# Design review of a minibinder against an AlpA family transcriptional regulator

The target was an AlpA family transcriptional regulator from Chromobacteriaceae.

Target sequence: MSGILCTMKEIRRLTGFHPATIYRKIKKNEFPEPIKIGTASRWPEEDYAKWRAEYISKQRADPTDKLCE

Starting binder sequence: SAEALALQEDLIEESEDAIYRAFYENGVEITEDSSDAALAALLKSVKARKKLAKRIKKFIKKFKKLAKNHPEVAKENKKNIKKLKKILKKLQQ

In silico complex, binder last:
């Protein structure tokens, strides 16, 4: 499936982060770097999804917590 | 109206996106407690300063037009115009 590219507006909506925060995190390697398409910055959806999964995992680091079928 | 507030919010976001992209693309270190105007003073490229200044002037015109057409958002638009003018002043120094 072709990847969807997220805009800064979408990233702000999904994360709640101000652009200043987003760019600080990118510099610290704490948020995926955008790709540049023309004059626009875009984030492949899979990059955002990977970051979100890692972020949630760090907030919920208890894999032994009663996971069963 | 709800439509006027939505247009204002979009314009605020567009202006912030444009400003911070210019800072990032031109190597300005975006620190946690720096004002937008202080960051603009760190933008050293003459080409980048002129480009951003031109965009900011367009944003100011759009905020003024929105406030003229929708008095209920005029107070917040005055705040946004003031912020943008401070940035513009730093870019033109």
């Amino acid at each position: 499936m072709s990847g969807i590219l997220c805009t800064m507006k979408e990233i702000r909506r999904l994360t709640g982060f101000h652009p200043a925060t987003i760019y600080r995190k990118i510099k610290k390697n704490e948020f995926p770097e955008p790709i540049k398409i023309g004059t626009a910055s875009r984030w492949p959806e899979e990059d955002y999804a990977k970051w979100r999964a890692e972020y949630i995992s760090k907030q919920r680091a208890d894999p032994t917590d009663k996971l069963c079928e | 109206s709800a439509e006027a507030l939505a247009l204002q919010e979009d314009l605020i976001e567009e202006s912030e996106d444009a400003i911070y992209r210019a800072f990032y693309e031109n190597g300005v270190e975006i620190t946690e407690d720096s004002s937008d105007a202080a960051l603009a003073a760190l933008l050293k490229s003459v080409k980048a300063r002129k480009k951003l200044a031109k965009r900011i002037k367009k944003f100011i015109k759009k905020f003024k037009k929105l406030a003229k057409n929708h008095p209920e958002v005029a107070k917040e638009n005055k705040k946004n115009i003031k912020k943008l003018k401070k940035i513009l002043k730093k870019l033109q120094q």

All structures and outcomes here were computed, and none was confirmed by experiment.

## The end of helix 1 and the adjoining loop

Trial 1 changed the binder's Arg21 to Leu, Tyr24 to Asp and Glu25 to Gln, all in helix 1. Tyr24 had rested against target Tyr23 and Ile26, while the other two only grazed the area around target Ser41. With these substitutions, the binder was predicted to hold the target far less firmly than the parent sequence (the best design so far), which was retained. No reliable binding pose emerged. Putting a charge against a hydrophobic patch was a plausible cause, though not isolated.

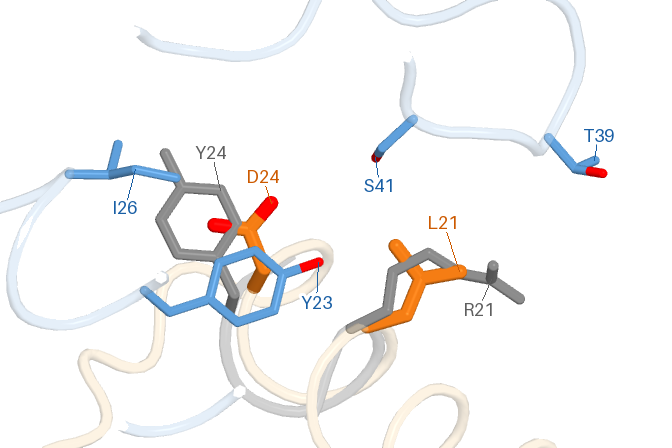
Arg21 to Leu and Tyr24 to Asp overlaid on the parent pose, with old side chains gray, new ones orange, and target Tyr23, Ile26, Thr39 and Ser41 blue. These views use one predicted model apiece and draw its polar contacts as dashes; some don't hold up in repeat predictions, and the text doesn't count them.

Trial 2 changed loop residue Glu32 to Gln, where the glutamate had lain against target Arg24. The prediction classed this mutant as affinity-reducing, and it was dropped. Its placement was uncertain. Glutamine has nearly the same shape, so the loss of negative charge beside the arginine probably mattered.

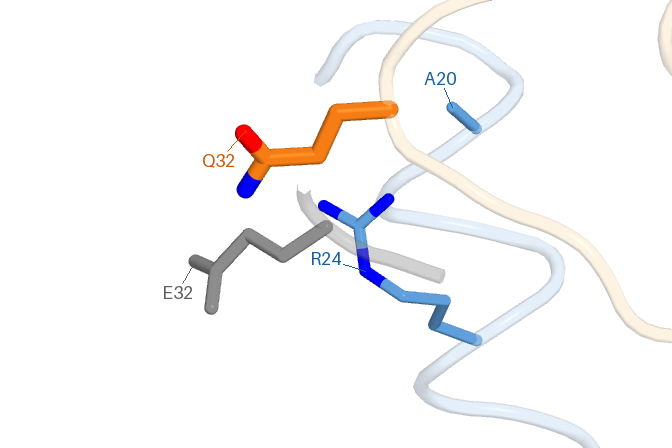
Glu32 to Gln overlaid on the parent pose, with target Ala20 and Arg24.

Trial 3 changed Arg21 to Phe. The arginine had lightly touched target Tyr23, Thr39 and Ser41. Predicted target engagement was reduced relative to the parent sequence, which stayed in place. The variant had no dependable pose, and the arginine's faint contacts did not explain the loss.

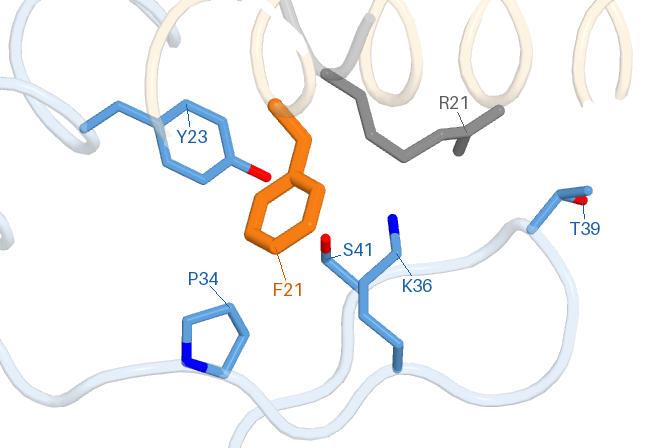
Arg21 to Phe, with target Tyr23, Pro34, Lys36, Thr39 and Ser41.

## The middle of helix 1 and its surroundings

Trial 4 changed Glu16 to Lys, at a position that had formed a salt bridge with target Arg12. When lysine was introduced, the modelled complex was weaker, and the substitution was discarded. No clear pose was found. Repulsion between the lysine and the target arginine was a likely reason.

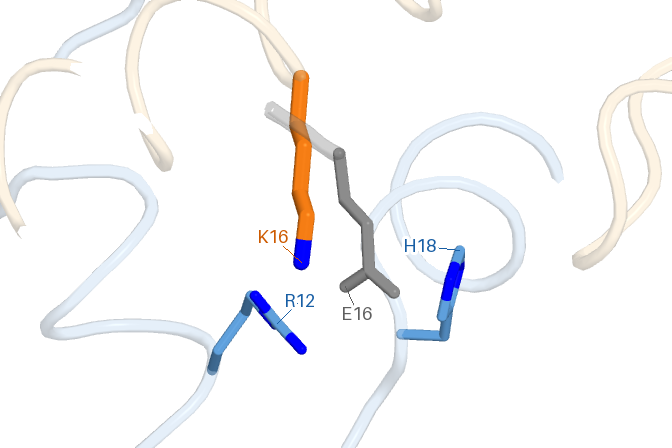
Glu16 to Lys, with target Arg12 and His18.

Trial 5 changed Asp17 to Lys, Tyr20 to Leu and Glu25 to His. Asp17 had touched target Met8 and paired with target Arg12, Tyr20 had covered target His18, Pro19, Ala20 and Tyr23, and Glu25 had brushed target Lys36 and Ser41. With this set, the binder was expected to hold the target far less firmly, so the parent sequence stood. The variant could not be placed reliably. Either the charge reversal or the missing tyrosine ring could have contributed.

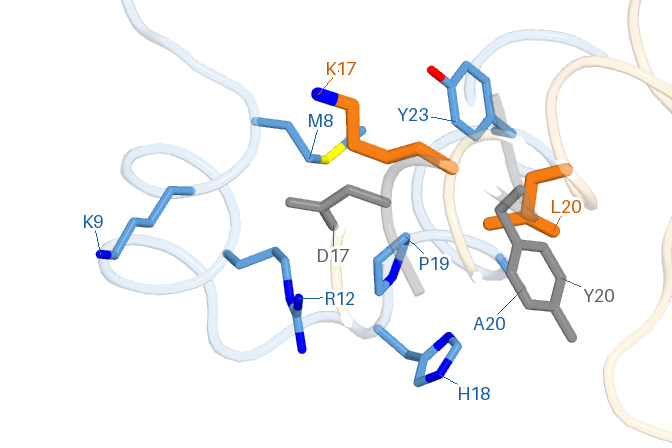
Tyr20 to Leu and Asp17 to Lys, with target Met8, Arg12, His18, Pro19, Ala20 and Tyr23.

Trial 6 changed Leu5 to Gln and Glu16 to Met in helix 1, and Arg55 to Thr in helix 3. Only Glu16 had made a steady contact, its salt bridge to target Arg12. The mutant was predicted to be affinity-enhancing and became the parent sequence.

The pose shifted, with Met16 grazing target His18 and Pro19, Thr55 settling against target Thr39, and Gln5 making no steady contact. Binder Glu9 gained a salt bridge to target Lys9. At target Arg12, binder Glu13 traded a backbone hydrogen bond for a salt bridge, while binder Asp17 lost its own bridge. The new seating may have explained the gain, but no single substitution could be credited.

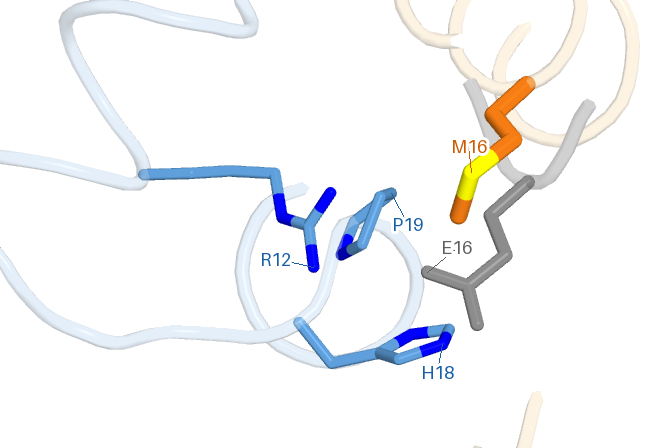
Glu16 to Met, with target Arg12, His18 and Pro19.

## Contacts along helix 1 and into the loop

Trial 7 changed Ala18 to Leu, Tyr20 to His and Glu32 to His. Ala18 had skimmed target Thr39, Tyr20 had covered the patch around target Pro19, and Glu32 by now had a hydrogen bond to target Thr21. Computed engagement fell far below that of the parent sequence, which was kept. No trustworthy pose remained. Crowding at position 18, a smaller, more polar ring at 20 and the lost acid at 32 were all possible causes.

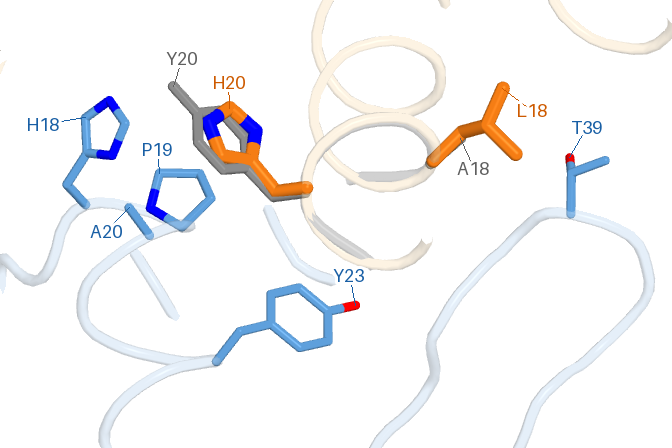
Tyr20 to His and Ala18 to Leu, with target His18, Pro19, Ala20, Tyr23 and Thr39.

Trial 8 changed Asp33 to Gly, at a loop position without steady target contact. When glycine was introduced, the predicted complex was about as tight as before, and the substitution was not adopted. Glycine found no partner either, suggesting that this position lay outside the interface.

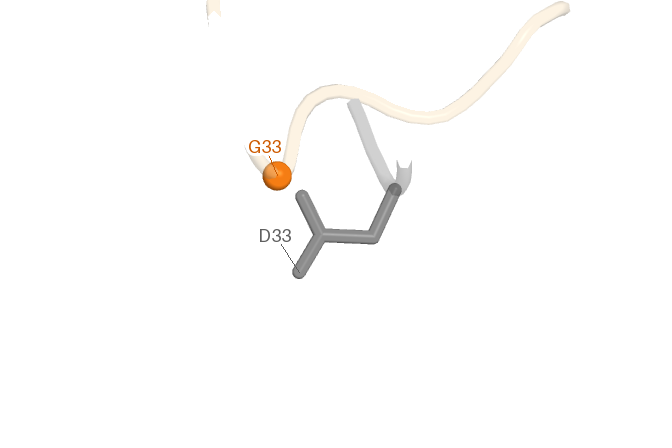
Asp33 to Gly, with no target residue near enough to be drawn.

Trial 9 changed Arg21 to Phe in the current parent sequence. Here the arginine had packed against target Tyr23, Lys36 and Thr39, with hydrogen bonds to target Ser41 and the backbone of target Gly38 and Thr39. With phenylalanine, the binder was predicted to hold the target more firmly, and the substitution was carried forward.

The ring lay against target Tyr23, Pro34 and Lys36, and binder Glu25 lost a salt bridge to that lysine. Packing on two rings and a lysine's hydrocarbon stem apparently outweighed the lost polar contacts. The same substitution had fared worse in trial 3, so its benefit probably depended on the shifted pose.

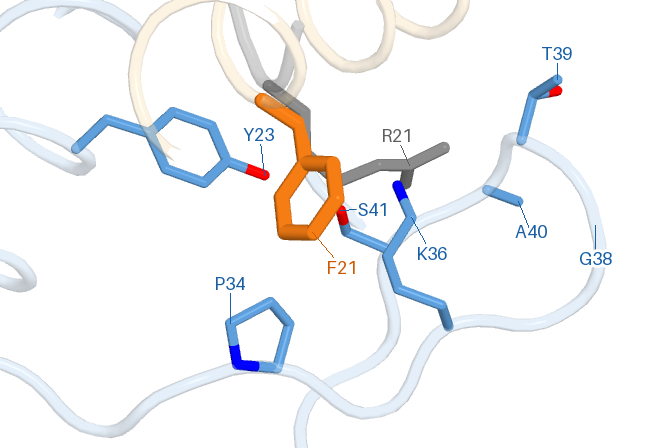
Arg21 to Phe, with target Tyr23, Pro34, Lys36, Gly38, Thr39 and Ser41.

Trial 10 changed Glu13 to Arg in helix 1. The glutamate had leaned on target Lys9 and Arg12, forming a salt bridge with the latter. The prediction classed the mutant as strongly affinity-reducing, and it was set aside. Its pose was unresolved, probably because a positive side chain now faced two positive target residues.

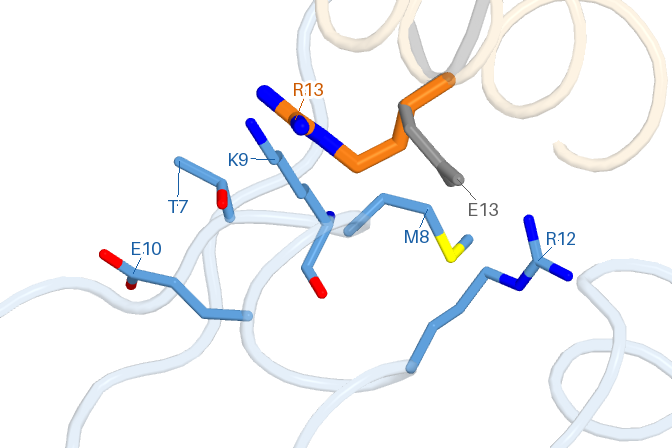
Glu13 to Arg overlaid on the parent pose, with target Met8, Lys9 and Arg12.

Trial 11 changed Tyr20 to Leu, Phe21 to Val and Thr31 to Tyr. Both rings had contacted target Tyr23 and its surroundings, while loop residue Thr31 had just reached target Arg24. Modelled engagement was greatly reduced, and the parent sequence was retained. No convincing pose was obtained. Smaller aliphatic side chains may have failed to replace the broad aromatic surfaces, although an effect of Tyr31 could not be excluded.

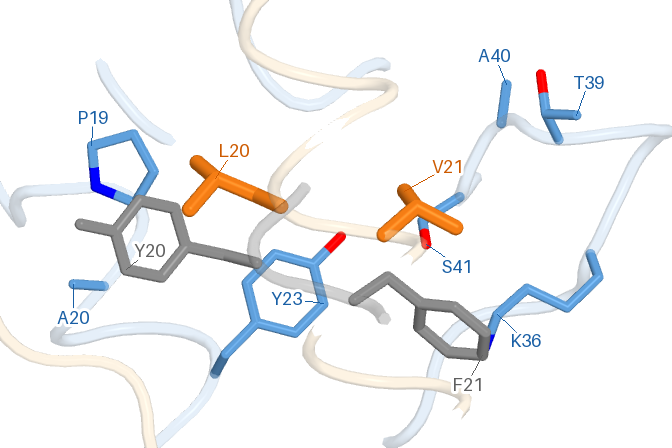
Tyr20 to Leu and Phe21 to Val, with target Pro19, Ala20, Tyr23 and Lys36.

Trial 12 changed Glu9 to Ile, Asp17 to Glu and Phe21 to Glu. Glu9 had paired with target Lys9, and Phe21 had rested on target Tyr23, Pro34 and Lys36. Asp17 had touched target Met8 and hydrogen-bonded to target Tyr23 and Ser41. When these substitutions were introduced, the computed complex was far weaker, and none was kept. The binder had no settled position. A charge at the aromatic site, or an acid too long for the hydrogen bonds at position 17, could have been responsible.

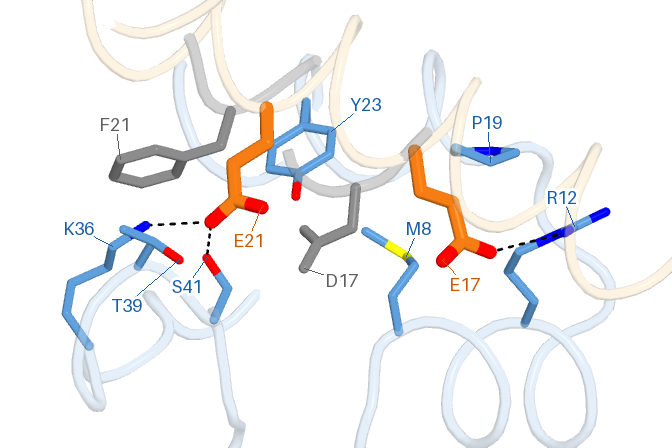
Asp17 to Glu and Phe21 to Glu, with target Met8, Tyr23, Lys36 and Ser41.

Trial 13 changed Glu13 to Ser, Asp17 to Glu and Thr31 to Asp. Glu13 had bridged to target Arg12, Asp17 had bonded to target Tyr23 and Ser41, and Thr31 had grazed target Arg24. With these three, the binder was predicted to hold the target far less firmly, leaving the parent sequence unchanged. The pose was again uncertain. Glu17 was common to this loss and the previous one, hinting that side-chain length mattered, but the missing salt bridge was also a plausible cause.

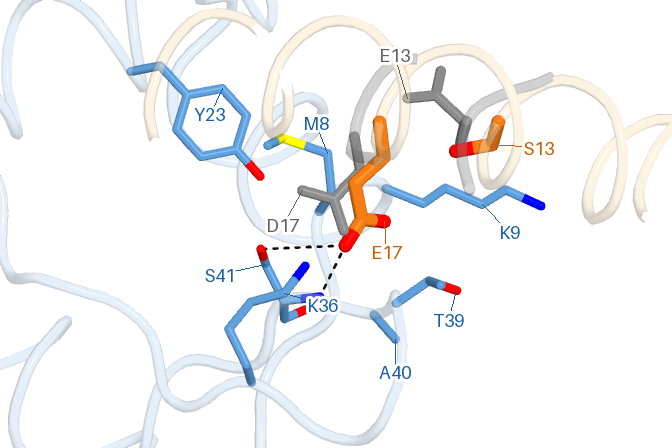
Asp17 to Glu and Glu13 to Ser, with target Met8, Lys9, Tyr23 and Ser41.

Trial 14 changed only Tyr20 to Ile, replacing the ring that lay across target His18, Pro19, Ala20 and Tyr23. The mutant was computed to be strongly affinity-reducing and was rejected. It yielded no reliable pose. This trial isolated position 20 and suggested that hydrophobicity alone was insufficient: the patch seemed to need tyrosine's long, flat side chain, consistent with the leucine and histidine variants.

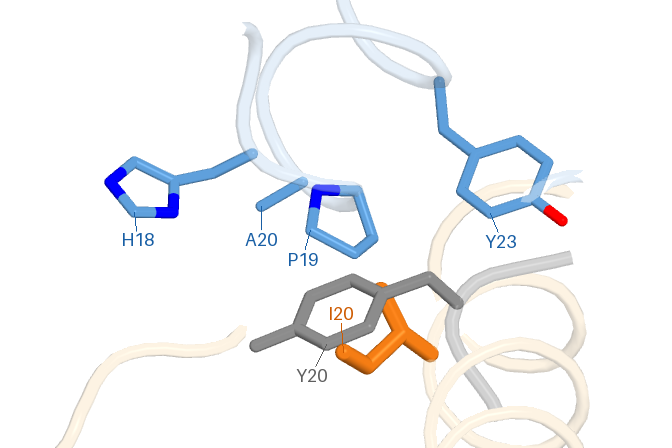
Tyr20 to Ile, with target His18, Pro19, Ala20 and Tyr23.

## The loop beside target Arg24

Trial 15 changed Thr31 to Gly, where the threonine had made glancing contact with target Arg24. Predicted engagement was comparable to that of the parent sequence, which remained in use. Gly31 brushed target Ala20 and Arg24. Binder Ile30 exchanged packing on that arginine for a backbone hydrogen bond, and binder Glu32 reached target His18. Binder Asp17 lost its packing on target Ser41, and binder Tyr24 its hydrogen bond to target Glu33, so gains and losses may have cancelled.

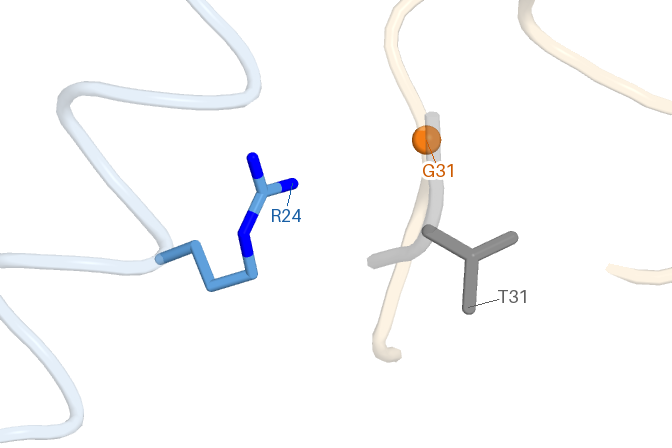
Thr31 to Gly, with target Arg24.

Trial 16 changed Ile30 to Pro. The isoleucine had sat against target Ala20 and Arg24. When proline was introduced, the modelled complex was tighter, and this variant became the parent sequence. Pro30 touched the same residues only lightly, but binder Glu29 now packed against target Lys27. Binder Glu32 met target His18 while losing a salt bridge to target Arg24. Proline restricts the backbone and may have favored a loop shape that positioned its neighbors better.

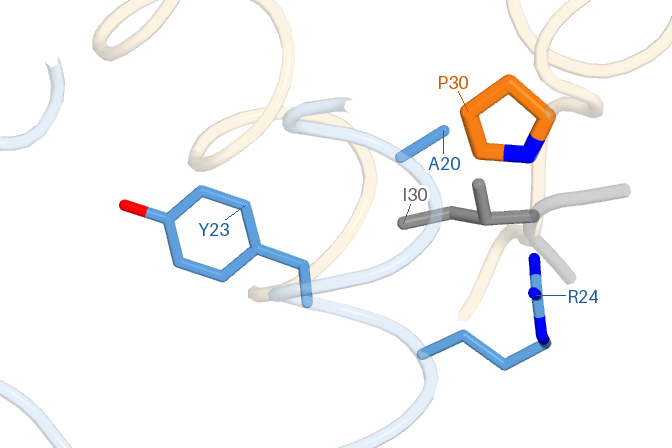
Ile30 to Pro, with target Ala20, Tyr23 and Arg24.

## Helix 1 between target Lys36 and Lys9

Trial 17 changed Phe21 to Met, where the ring had contacted target Tyr23 and Lys36. With methionine, the binder was expected to hold the target far less firmly, so phenylalanine stayed. Met21 touched the same residues. Binder Glu25 regained its salt bridge to target Lys36, but binder Lys51 brought a like charge close to that lysine. Repulsion and the loss of a rigid ring may have contributed, though the contacts did not explain so large a drop.

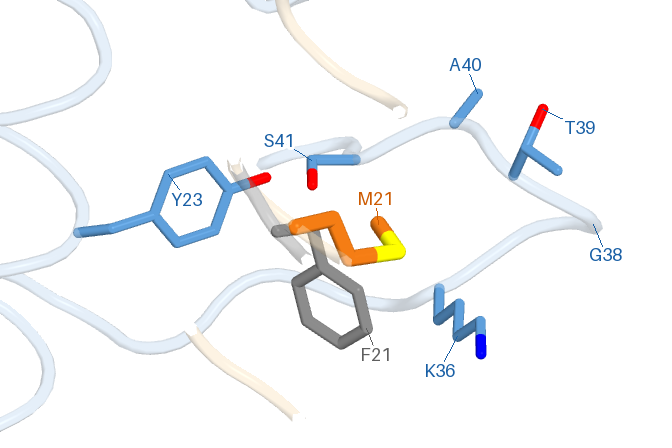
Phe21 to Met, with target Tyr23, Lys36, Thr39 and Ser41.

Trial 18 changed Glu9 to Gly, where the glutamate had formed a salt bridge with target Lys9. The prediction classed the mutant as roughly affinity-neutral, and it was not carried forward. Glycine scarcely reached the lysine. The bridge may have been dispensable because binder Asp10 paired with the same residue.

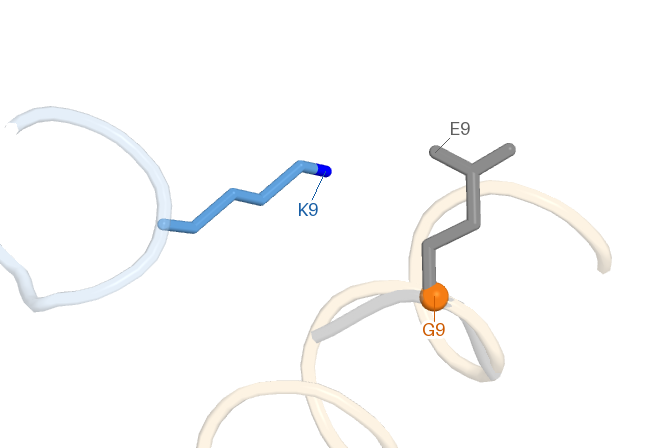
Glu9 to Gly, with target Lys9.

Trial 19 changed Asp10 to Leu, Asp17 to Trp and Ala18 to Gly. Asp10 had paired with target Lys9, Asp17 had engaged target Met8, Tyr23 and Ser41, and Ala18 had skimmed target Thr39. Computed engagement was sharply reduced, and the parent sequence stood. No dependable pose emerged. The lost acids, a bulky ring in a hydrogen-bonded site and a helix-loosening glycine were all possible reasons.

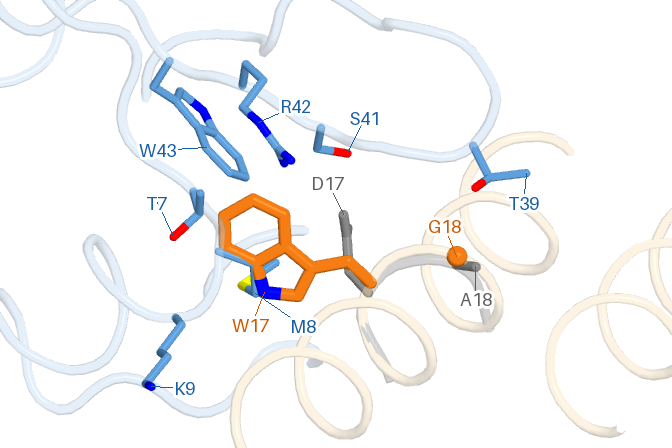
Asp17 to Trp and Ala18 to Gly overlaid on the parent pose, with target Met8, Thr39, Ser41 and Arg42.

## The whole interface

The best design came from trial 16 and was predicted to bind far better than the start, with a confidently modelled interface. It carried Leu5 to Gln, Glu16 to Met, Arg21 to Phe, Ile30 to Pro and Arg55 to Thr.

Final binder sequence: SAEAQALQEDLIEESMDAIYFAFYENGVEPTEDSSDAALAALLKSVKARKKLAKTIKKFIKKFKKLAKNHPEVAKENKKNIKKLKKILKKLQQ

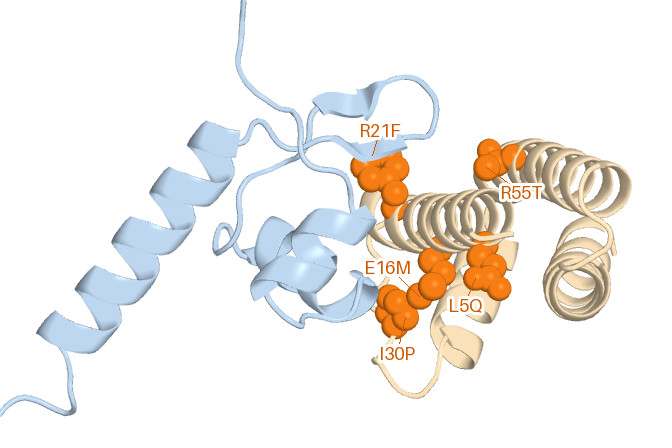
The final complex, with the target pale blue, the binder pale orange and side chains that differ from the start as orange spheres.

The predictions favored a binder helix with aromatic side chains gathered around target Tyr23. Single substitutions supported binder Tyr20 and, in the shifted pose, Phe21. Binder Tyr24 extended this surface to target Ile26 and Lys27, and binder Asp17 supplied hydrogen bonds to target Tyr23 and Ser41, but both were changed only in combinations.

Earlier in the helix, the predictions favored acids facing the target's basic residues, most clearly binder Glu13 opposite target Arg12. Binder Glu9 and Asp10 paired with target Lys9, although the glutamate was dispensable, and the untested binder Glu14 paired with target Arg42. Binder Met16 and Thr55 packed against target Pro19 and Thr39, respectively, with their separate value unknown. In the binder's loop, the favored residues were Pro30 and Glu32, while positions 31 and 33 tolerated glycine.

The predictions argued against positive charge at binder positions 13 and 16, neutralizing Glu32, and trading the rings at 20 and 21 for aliphatic side chains. Less directly, they also disfavored anything larger than aspartate at position 17.